Substitutions in a nanobody against an HNH endonuclease

The target is an HNH endonuclease from Hyphomicrobiales, possibly just one domain of it: MPKLRRLRDDAYNRQDGHCWYCGRLMSPADGIDSSRCTAEHLLPQCEGGKDKRDNVVAACWLCNSRRHRRKVPLSPEAYYIHVRALIAEGRWHVRCWMPDRILS

The starting nanobody, numbered sequentially like the target, is: QVQLQESGGGLVQAGGSLRLSCAASGTISSLYYVGWYRQAPGKERELVAGILRSGSTAYADSVKSRFTISRDNAKNTVYLQMNSLKPEDTAVYYCAALYTYIDTDHYWGQGTQVTVSS

The predicted pose of the binder on its target:
């Protein structure tokens, strides 16, 4: 959607290209890697979140995907703390071919 | 660069309480995130509690309702109040901080030992 792409790109620029959650530098949105930029709804659309500047940030595909696949939903701030905890433990940026004990 | 110093650790009986302090070399209110982590011998470091500049907090499930993280800007300190302590809470406790939400690396303190005897 053109509006959502503009909101994403605006957020990317405000964030100096860094992911809202993990802080890593993101690759272009049209790429295929886990670091690619995505539009992140702080309040998800299914919970009434709108396509607005105050609700759309830029997050890497990994952080966005993992947040919205969680069985127990987390608020954006609780999710941020969760991501940073796993980064500090060395367990967040796990490659697909890692041993099967490492999925988060 | 911020430097963090933990204090308040020690030996305590199970069921007791301790309050840990994390003092920053700069203004603590300028940090986006401060978290308490712990590491027991032979185990991985784990999150205990975190606090954002907004005041929002999160806790590990193992410490919910027993531990409280707070920030006191007048004293330039983040606290971890630990109540109803159990032997499994025995660990070195570290505070860690980020200046901004986009920082890639945490700034870590030196750690303070907490030992809970049964």
């Amino acid at each position: 959607m053109p509006k959502l792409r503009r909101l994403r790109d605006d957020a990317y620029n405000r964030q100096d290209g860094h992911c809202w959650y993990c802080g890593r530098l993101m690759s272009p949105a049209d790429g295929i890697d886990s670091s690619r930029c995505t539009a992140e709804h702080l309040l998800p659309q299914c919970e009434g979140g709108k396509d607005k500047r105050d609700n759309v940030v830029a997050a890497c595909w990994l952080c966005n995907s993992r947040r919205h696949r969680r069985k127990v939903p987390l608020s954006p701030e609780a999710y941020y703390i969760h991501v940073r905890a796993l980064i500090a433990e060395g367990r967040w940026h796990v490659r697909c071919w890692m041993p099967d004990r490492i999925l988060s | 660069q911020v430097q963090l110093q933990e204090s308040g650790g020690g030996l305590v009986q199970a069921g007791g309480s301790l309050r840990l302090s994390c003092a920053a070399s700069g203004t603590i209110s300028s940090l986006y995130y401060v978290g308490w982590y712990r590491q027991a011998p032979g185990k991985e470091r784990e999150l205990v509690a975190g606090i954002l500049r907004s005041g929002s907090t999160a806790y590990a499930d193992s410490v919910k309702s027993r531990f409280t993280i707070s920030r006191d800007n007048a004293k330039n300190t983040v606290y971890l109040q630990m109540n109803s302590l159990k032997p499994e809470d025995t660990a070195v406790y570290y505070c860690a901080a980020l200046y901004t939400y986009i920082d890639t690396d945490h700034y870590w303190g030196q750690g303070t030992q907490v030992t809970v005897s049964s």

All structures and effects on binding here are computed predictions, not measurements.

If I102E in CDR3 were the only change to the starting nanobody, would binding stay the same? Prediction: No, it would decrease. I102 rests against target H18, but the glutamate variant has no reliable pose, so its contacts cannot explain the loss. The starting design remains the current lead.

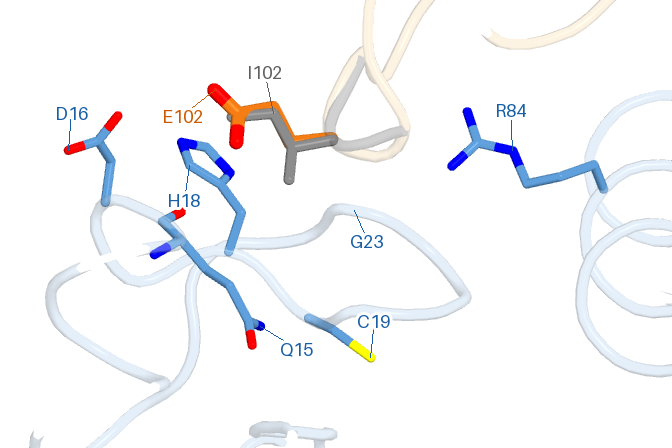
I102E near target Q15, H18 and G23, with the old side chain gray, the new one orange and target residues blue. The close-ups each come from a single predicted structure, whose polar contacts are dashed; the text follows the consensus of the predictions, so the two can differ.

Which way does affinity move with D103E in CDR3? Prediction: It stays about level. Both residues hydrogen-bond to target R84 through their backbone, which a slightly longer acidic side chain need not disturb. The substitution is not kept.

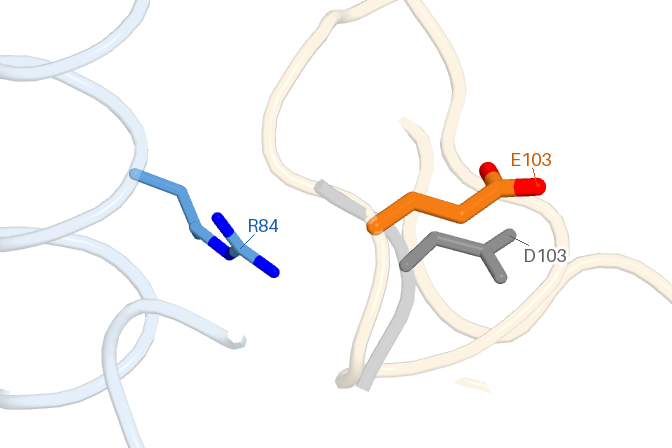
D103E beside target R84.

Is binding preserved, improved or reduced following L98V/T104A in CDR3? Prediction: Improved. V98 keeps leucine's contact with target R84 but leaves Y80, while A104 settles against target G23, which threonine only grazed. Binder Y33, I102 and H106 gain contacts with target R84, Q15 and I87, respectively. Smaller side chains may let the loop sit closer, though neither can be credited alone. Both are kept.

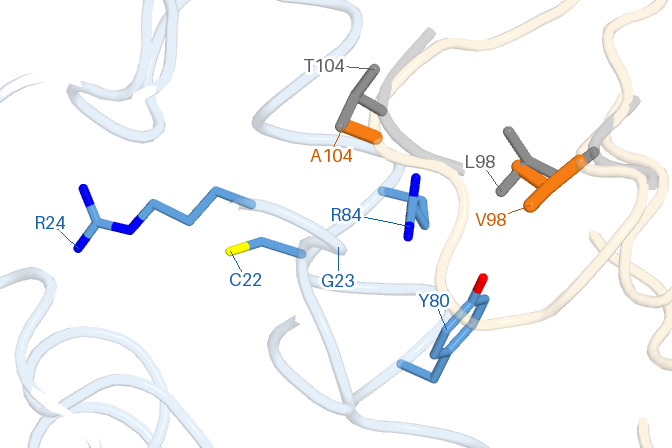
L98V/T104A with target G23, R24, Y80 and R84.

Does the CDR2 variant S54K bind less or more avidly than the current lead? Prediction: About equally. Binder S54 and S56 both lose their hydrogen bonds to target E77, and lysine finds no lasting partner despite its complementary charge. Those bonds seem to contribute little. Serine stays.

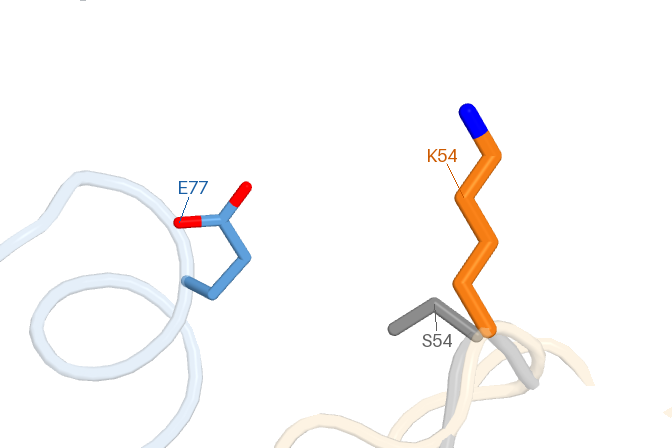
S54K beside target E77.

How should Y101V in CDR3 rank against the current lead? Prediction: Above it. Valine gives up tyrosine's contact with target Q15, yet still packs against W20 and Y80 and keeps the backbone hydrogen bonds to Y80 and R84. A compact hydrophobic group may fit more easily against these aromatic rings. V101 is carried forward.

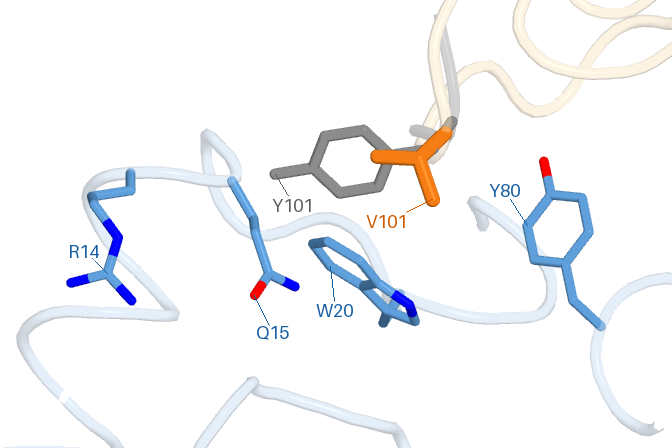
Y101V with target Q15, W20 and Y80.

With D103Y as the only difference, would binding stay the same? Prediction: No, it would fall sharply. The backbone bond to target R84 survives, but binder V101 loses its bond to target Y80, I102 leaves target H18, and framework Y37 leaves target A85. Since glutamate is tolerated, the added bulk or lost charge may unsettle the loop. D103 stays.

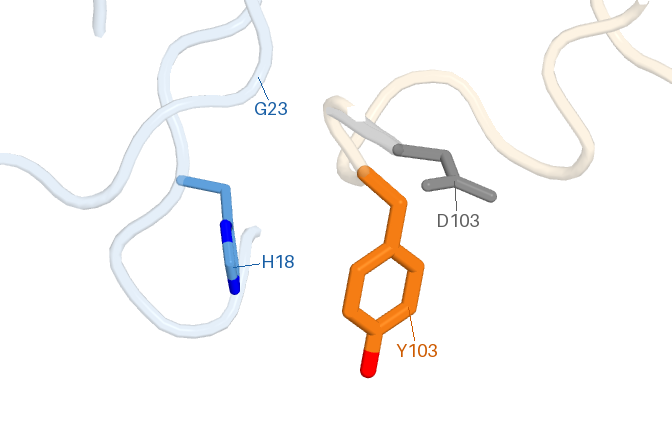
D103Y near target H18 and G23.

In which direction does affinity move with S54R/V101W? Prediction: Downward. Arginine only brushes target E77, where serine made a hydrogen bond. Tryptophan repeats valine's packing and backbone bonds without gaining a partner. Excess bulk at 101 would fit the earlier result, but the two effects cannot be separated. Neither is kept.

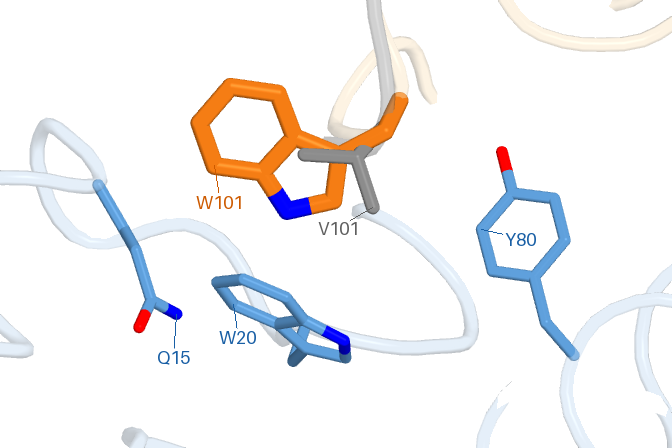
V101W with target Q15, W20 and Y80.

Does I102S preserve, improve or reduce binding? Prediction: It improves it. Serine touches target Q15 and H18 just as isoleucine does, while framework L47 trades its backbone bond to target E89 for contact with I81. A small, neutral, polar group may suit these polar neighbors better than a hydrocarbon. S102 joins the current lead.

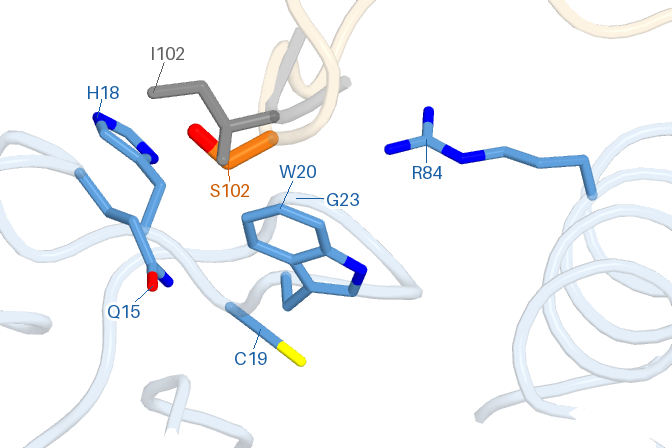
I102S with target Q15, H18 and W20.

Is the Y32W/V101Y variant a weaker or stronger binder than the current lead? Prediction: Weaker. In CDR1, W32 adds target W20 to tyrosine's contact with Y80. Binder Y101 regains target Q15, while binder S102 loses it. Restoring tyrosine undoes an earlier gain and plausibly contributes, leaving the effect of W32 unknown. Both are dropped.

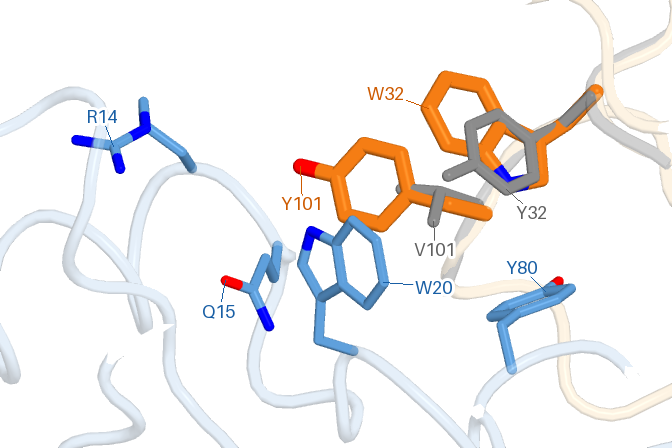
Y32W/V101Y with target Q15, W20 and Y80.

Where does G50A/S56F/H106Y rank against the current lead? Prediction: Above it. In CDR2, A50 packs against target I81, which glycine hardly reached, and F56 exchanges serine's hydrogen bond to target E77 for a broader footprint over E77, A78 and I81. In CDR3, Y106 lies along target R84, I87 and A88 and adds a hydrogen bond to the R84 backbone. Binder L47 returns from target I81 to E89, and A104 loosens from target G23. Fuller coverage of the target helix probably explains the gain. All three are kept.

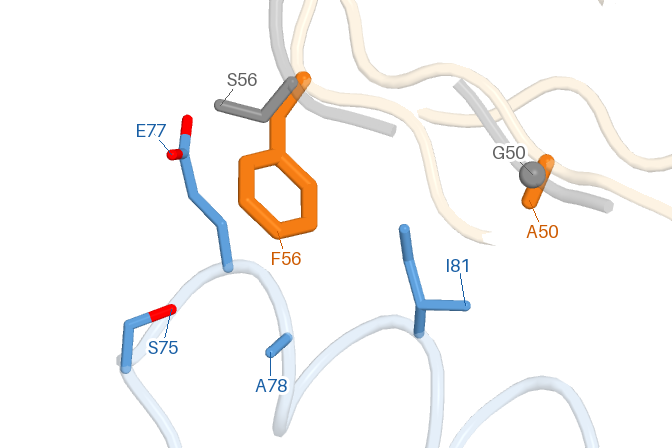
G50A/S56F with target E77, A78 and I81.

If only Y33W/F56H changed, would binding remain the same? Prediction: No, it would drop greatly. Y33 in CDR1 and F56 together cover target E77, A78, Y80, I81 and R84. The variant docks differently, with W33 on target S27 and P28 and H56 on target D16. Either a larger ring at 33 or a more polar one at 56 could spoil the original fit. Neither is kept.

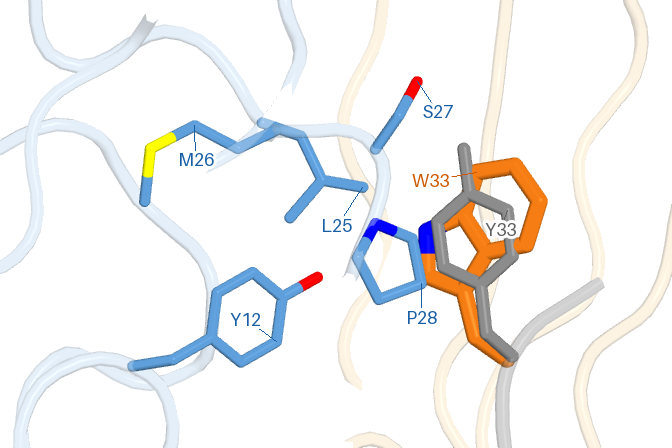
Y33W near target M26, S27 and P28, with the current lead overlaid on the variant's pose.

Which way does affinity go with S102D? Prediction: Steeply downward. Aspartate still touches target Q15 and H18. Elsewhere binder A104 regains target G23 and Y37 loses target A85, shifts that hardly explain so large a fall. Glutamate also fared poorly here, suggesting that this site disfavors negative charge. S102 stays.

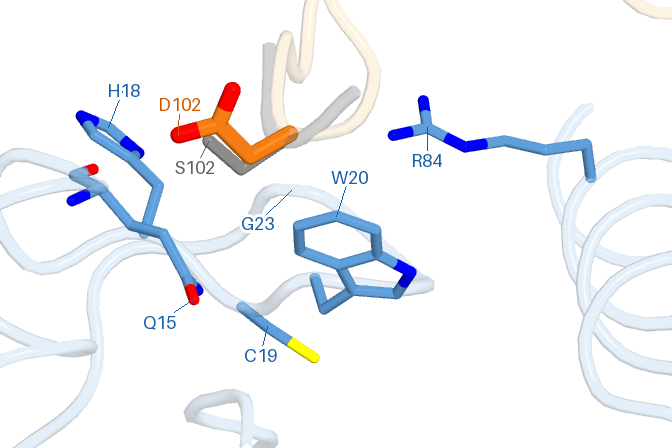
S102D with target Q15, H18 and W20.

Is binding preserved, improved or reduced by Y32H/F56Y? Prediction: Reduced. H32 still meets target Y80, and Y56 covers the same target residues as phenylalanine, but binder S54 loses its bond to target E77. That bond seemed dispensable earlier, so the contacts leave the decline largely unexplained. The current lead is unchanged.

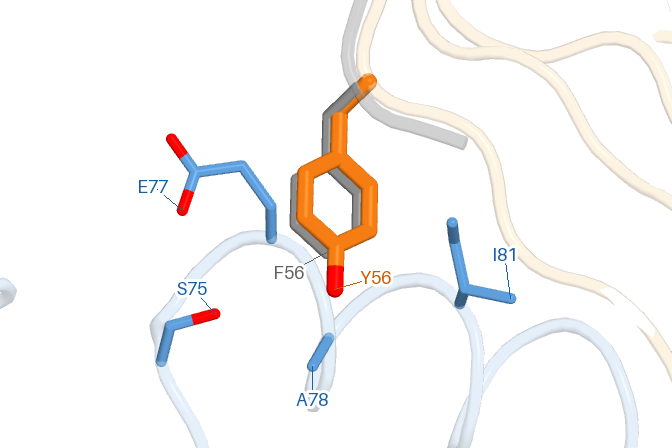
F56Y with target E77, A78 and I81.

Does Y33I/D103K/A104F bind less or more avidly than the current lead? Prediction: Far less avidly. No trustworthy pose emerges, so any cause is conjecture. The variant removes a ring that packs against target Y80, I81 and R84, reverses a charge near R84, and adds bulk beside target G23. All three are discarded.

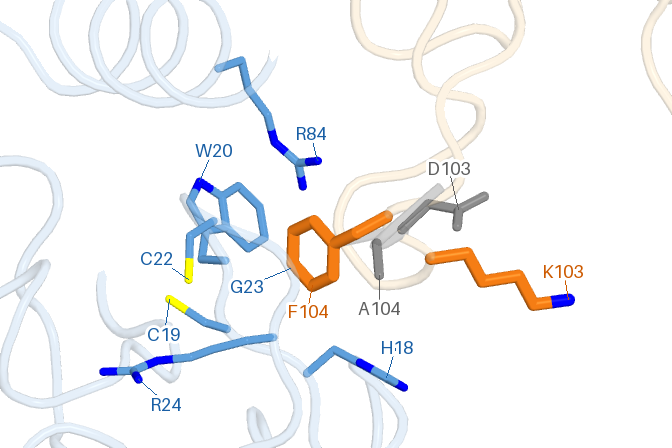
D103K/A104F near target H18, G23 and R84, with the variant overlaid on the current lead's pose.

How should F56S rank against the current lead? Prediction: Below it. Serine recovers its hydrogen bond to target E77 but abandons A78 and I81. Binder Y37, L47 and Y106 lose contacts with target A85, E89 and I87, respectively, and new contacts from binder Y59 and K64 to the target's terminal S104 do not compensate. This reversal isolates F56 as a contributor, suggesting that hydrophobic coverage outweighs the hydrogen bond. F56 stays.

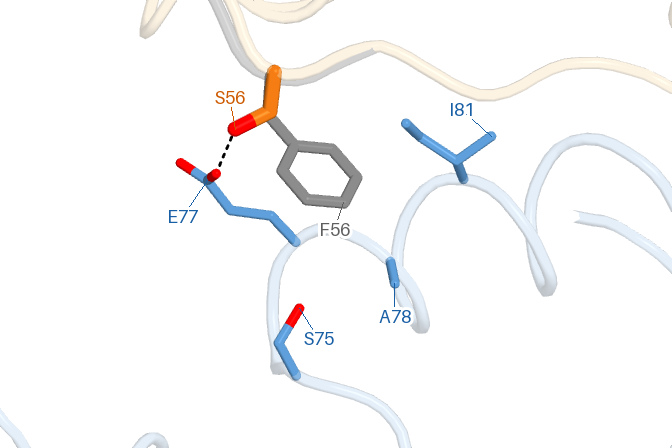
F56S with target E77, A78 and I81.

With L52F/S54R/Y106N as the only changes, would binding hold steady? Prediction: No, it would decrease greatly. In CDR2, F52 matches leucine's contacts with target E77, Y80 and I81, and R54 forms a salt bridge with E77. However, N106 loses tyrosine's hold on target R84, I87 and A88. Binder Y33, Y37 and R45 also lose contacts, and binder E44 approaches the like-charged target E89. Losing Y106 is a plausible cause, though it is not isolated. None is kept.

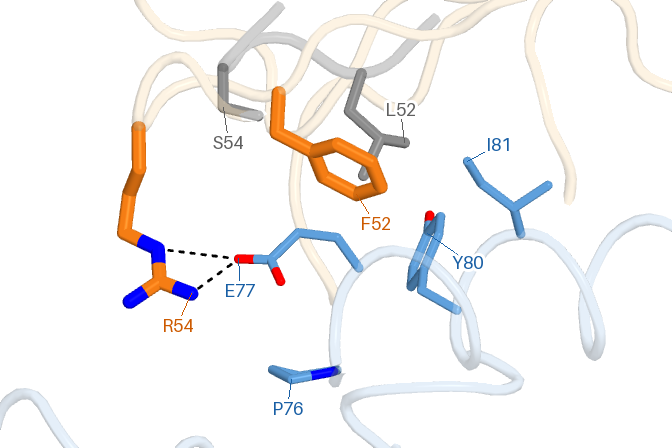
L52F/S54R with target E77, Y80 and I81.

The best design carries G50A/S56F/L98V/Y101V/I102S/T104A/H106Y and is predicted to bind far better than the start, with a confidently modelled interface: QVQLQESGGGLVQAGGSLRLSCAASGTISSLYYVGWYRQAPGKERELVAAILRSGFTAYADSVKSRFTISRDNAKNTVYLQMNSLKPEDTAVYYCAAVYTVSDADYYWGQGTQVTVSS

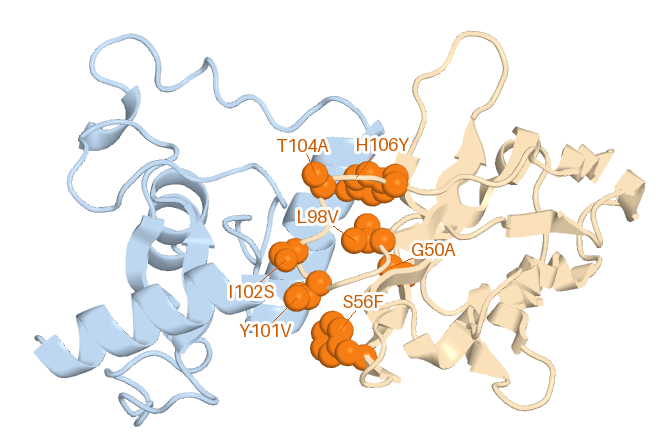
The final complex, with the target pale blue, the binder pale orange and the changed side chains as orange spheres.

The predictions favor a binder that covers the target helix from E77 to E89. Hydrophobic side chains at binder A50, L52, F56 and A58 surround target I81, with F56 supported by its own reversal. Aromatic Y32 and Y33 meet target Y80, while Y106 lies along target R84, I87 and A88. The framework helps too: Y37, L47 and W108 cover target A85 and A88, R45 bonds to the A88 backbone, and E44 pairs with target R91.

In CDR3, the predictions favor compact side chains: valine at 101 against target W20 and Y80, neutral serine at 102 beside target Q15 and H18, and V98 with A104 as a pair. Position 103 accepts either acidic residue, and the backbone bonds from 101 and 103 to the target helix persist in the best design.

The predictions argue against negative charge at binder 102, tyrosine at 101 or 103, and serine at 56. Placing a positive charge at 54, opposite target E77, brings no predicted gain in any variant tried. Replacing Y32, Y33 or the final Y106 also calls for caution, although those losses all involve several substitutions at once.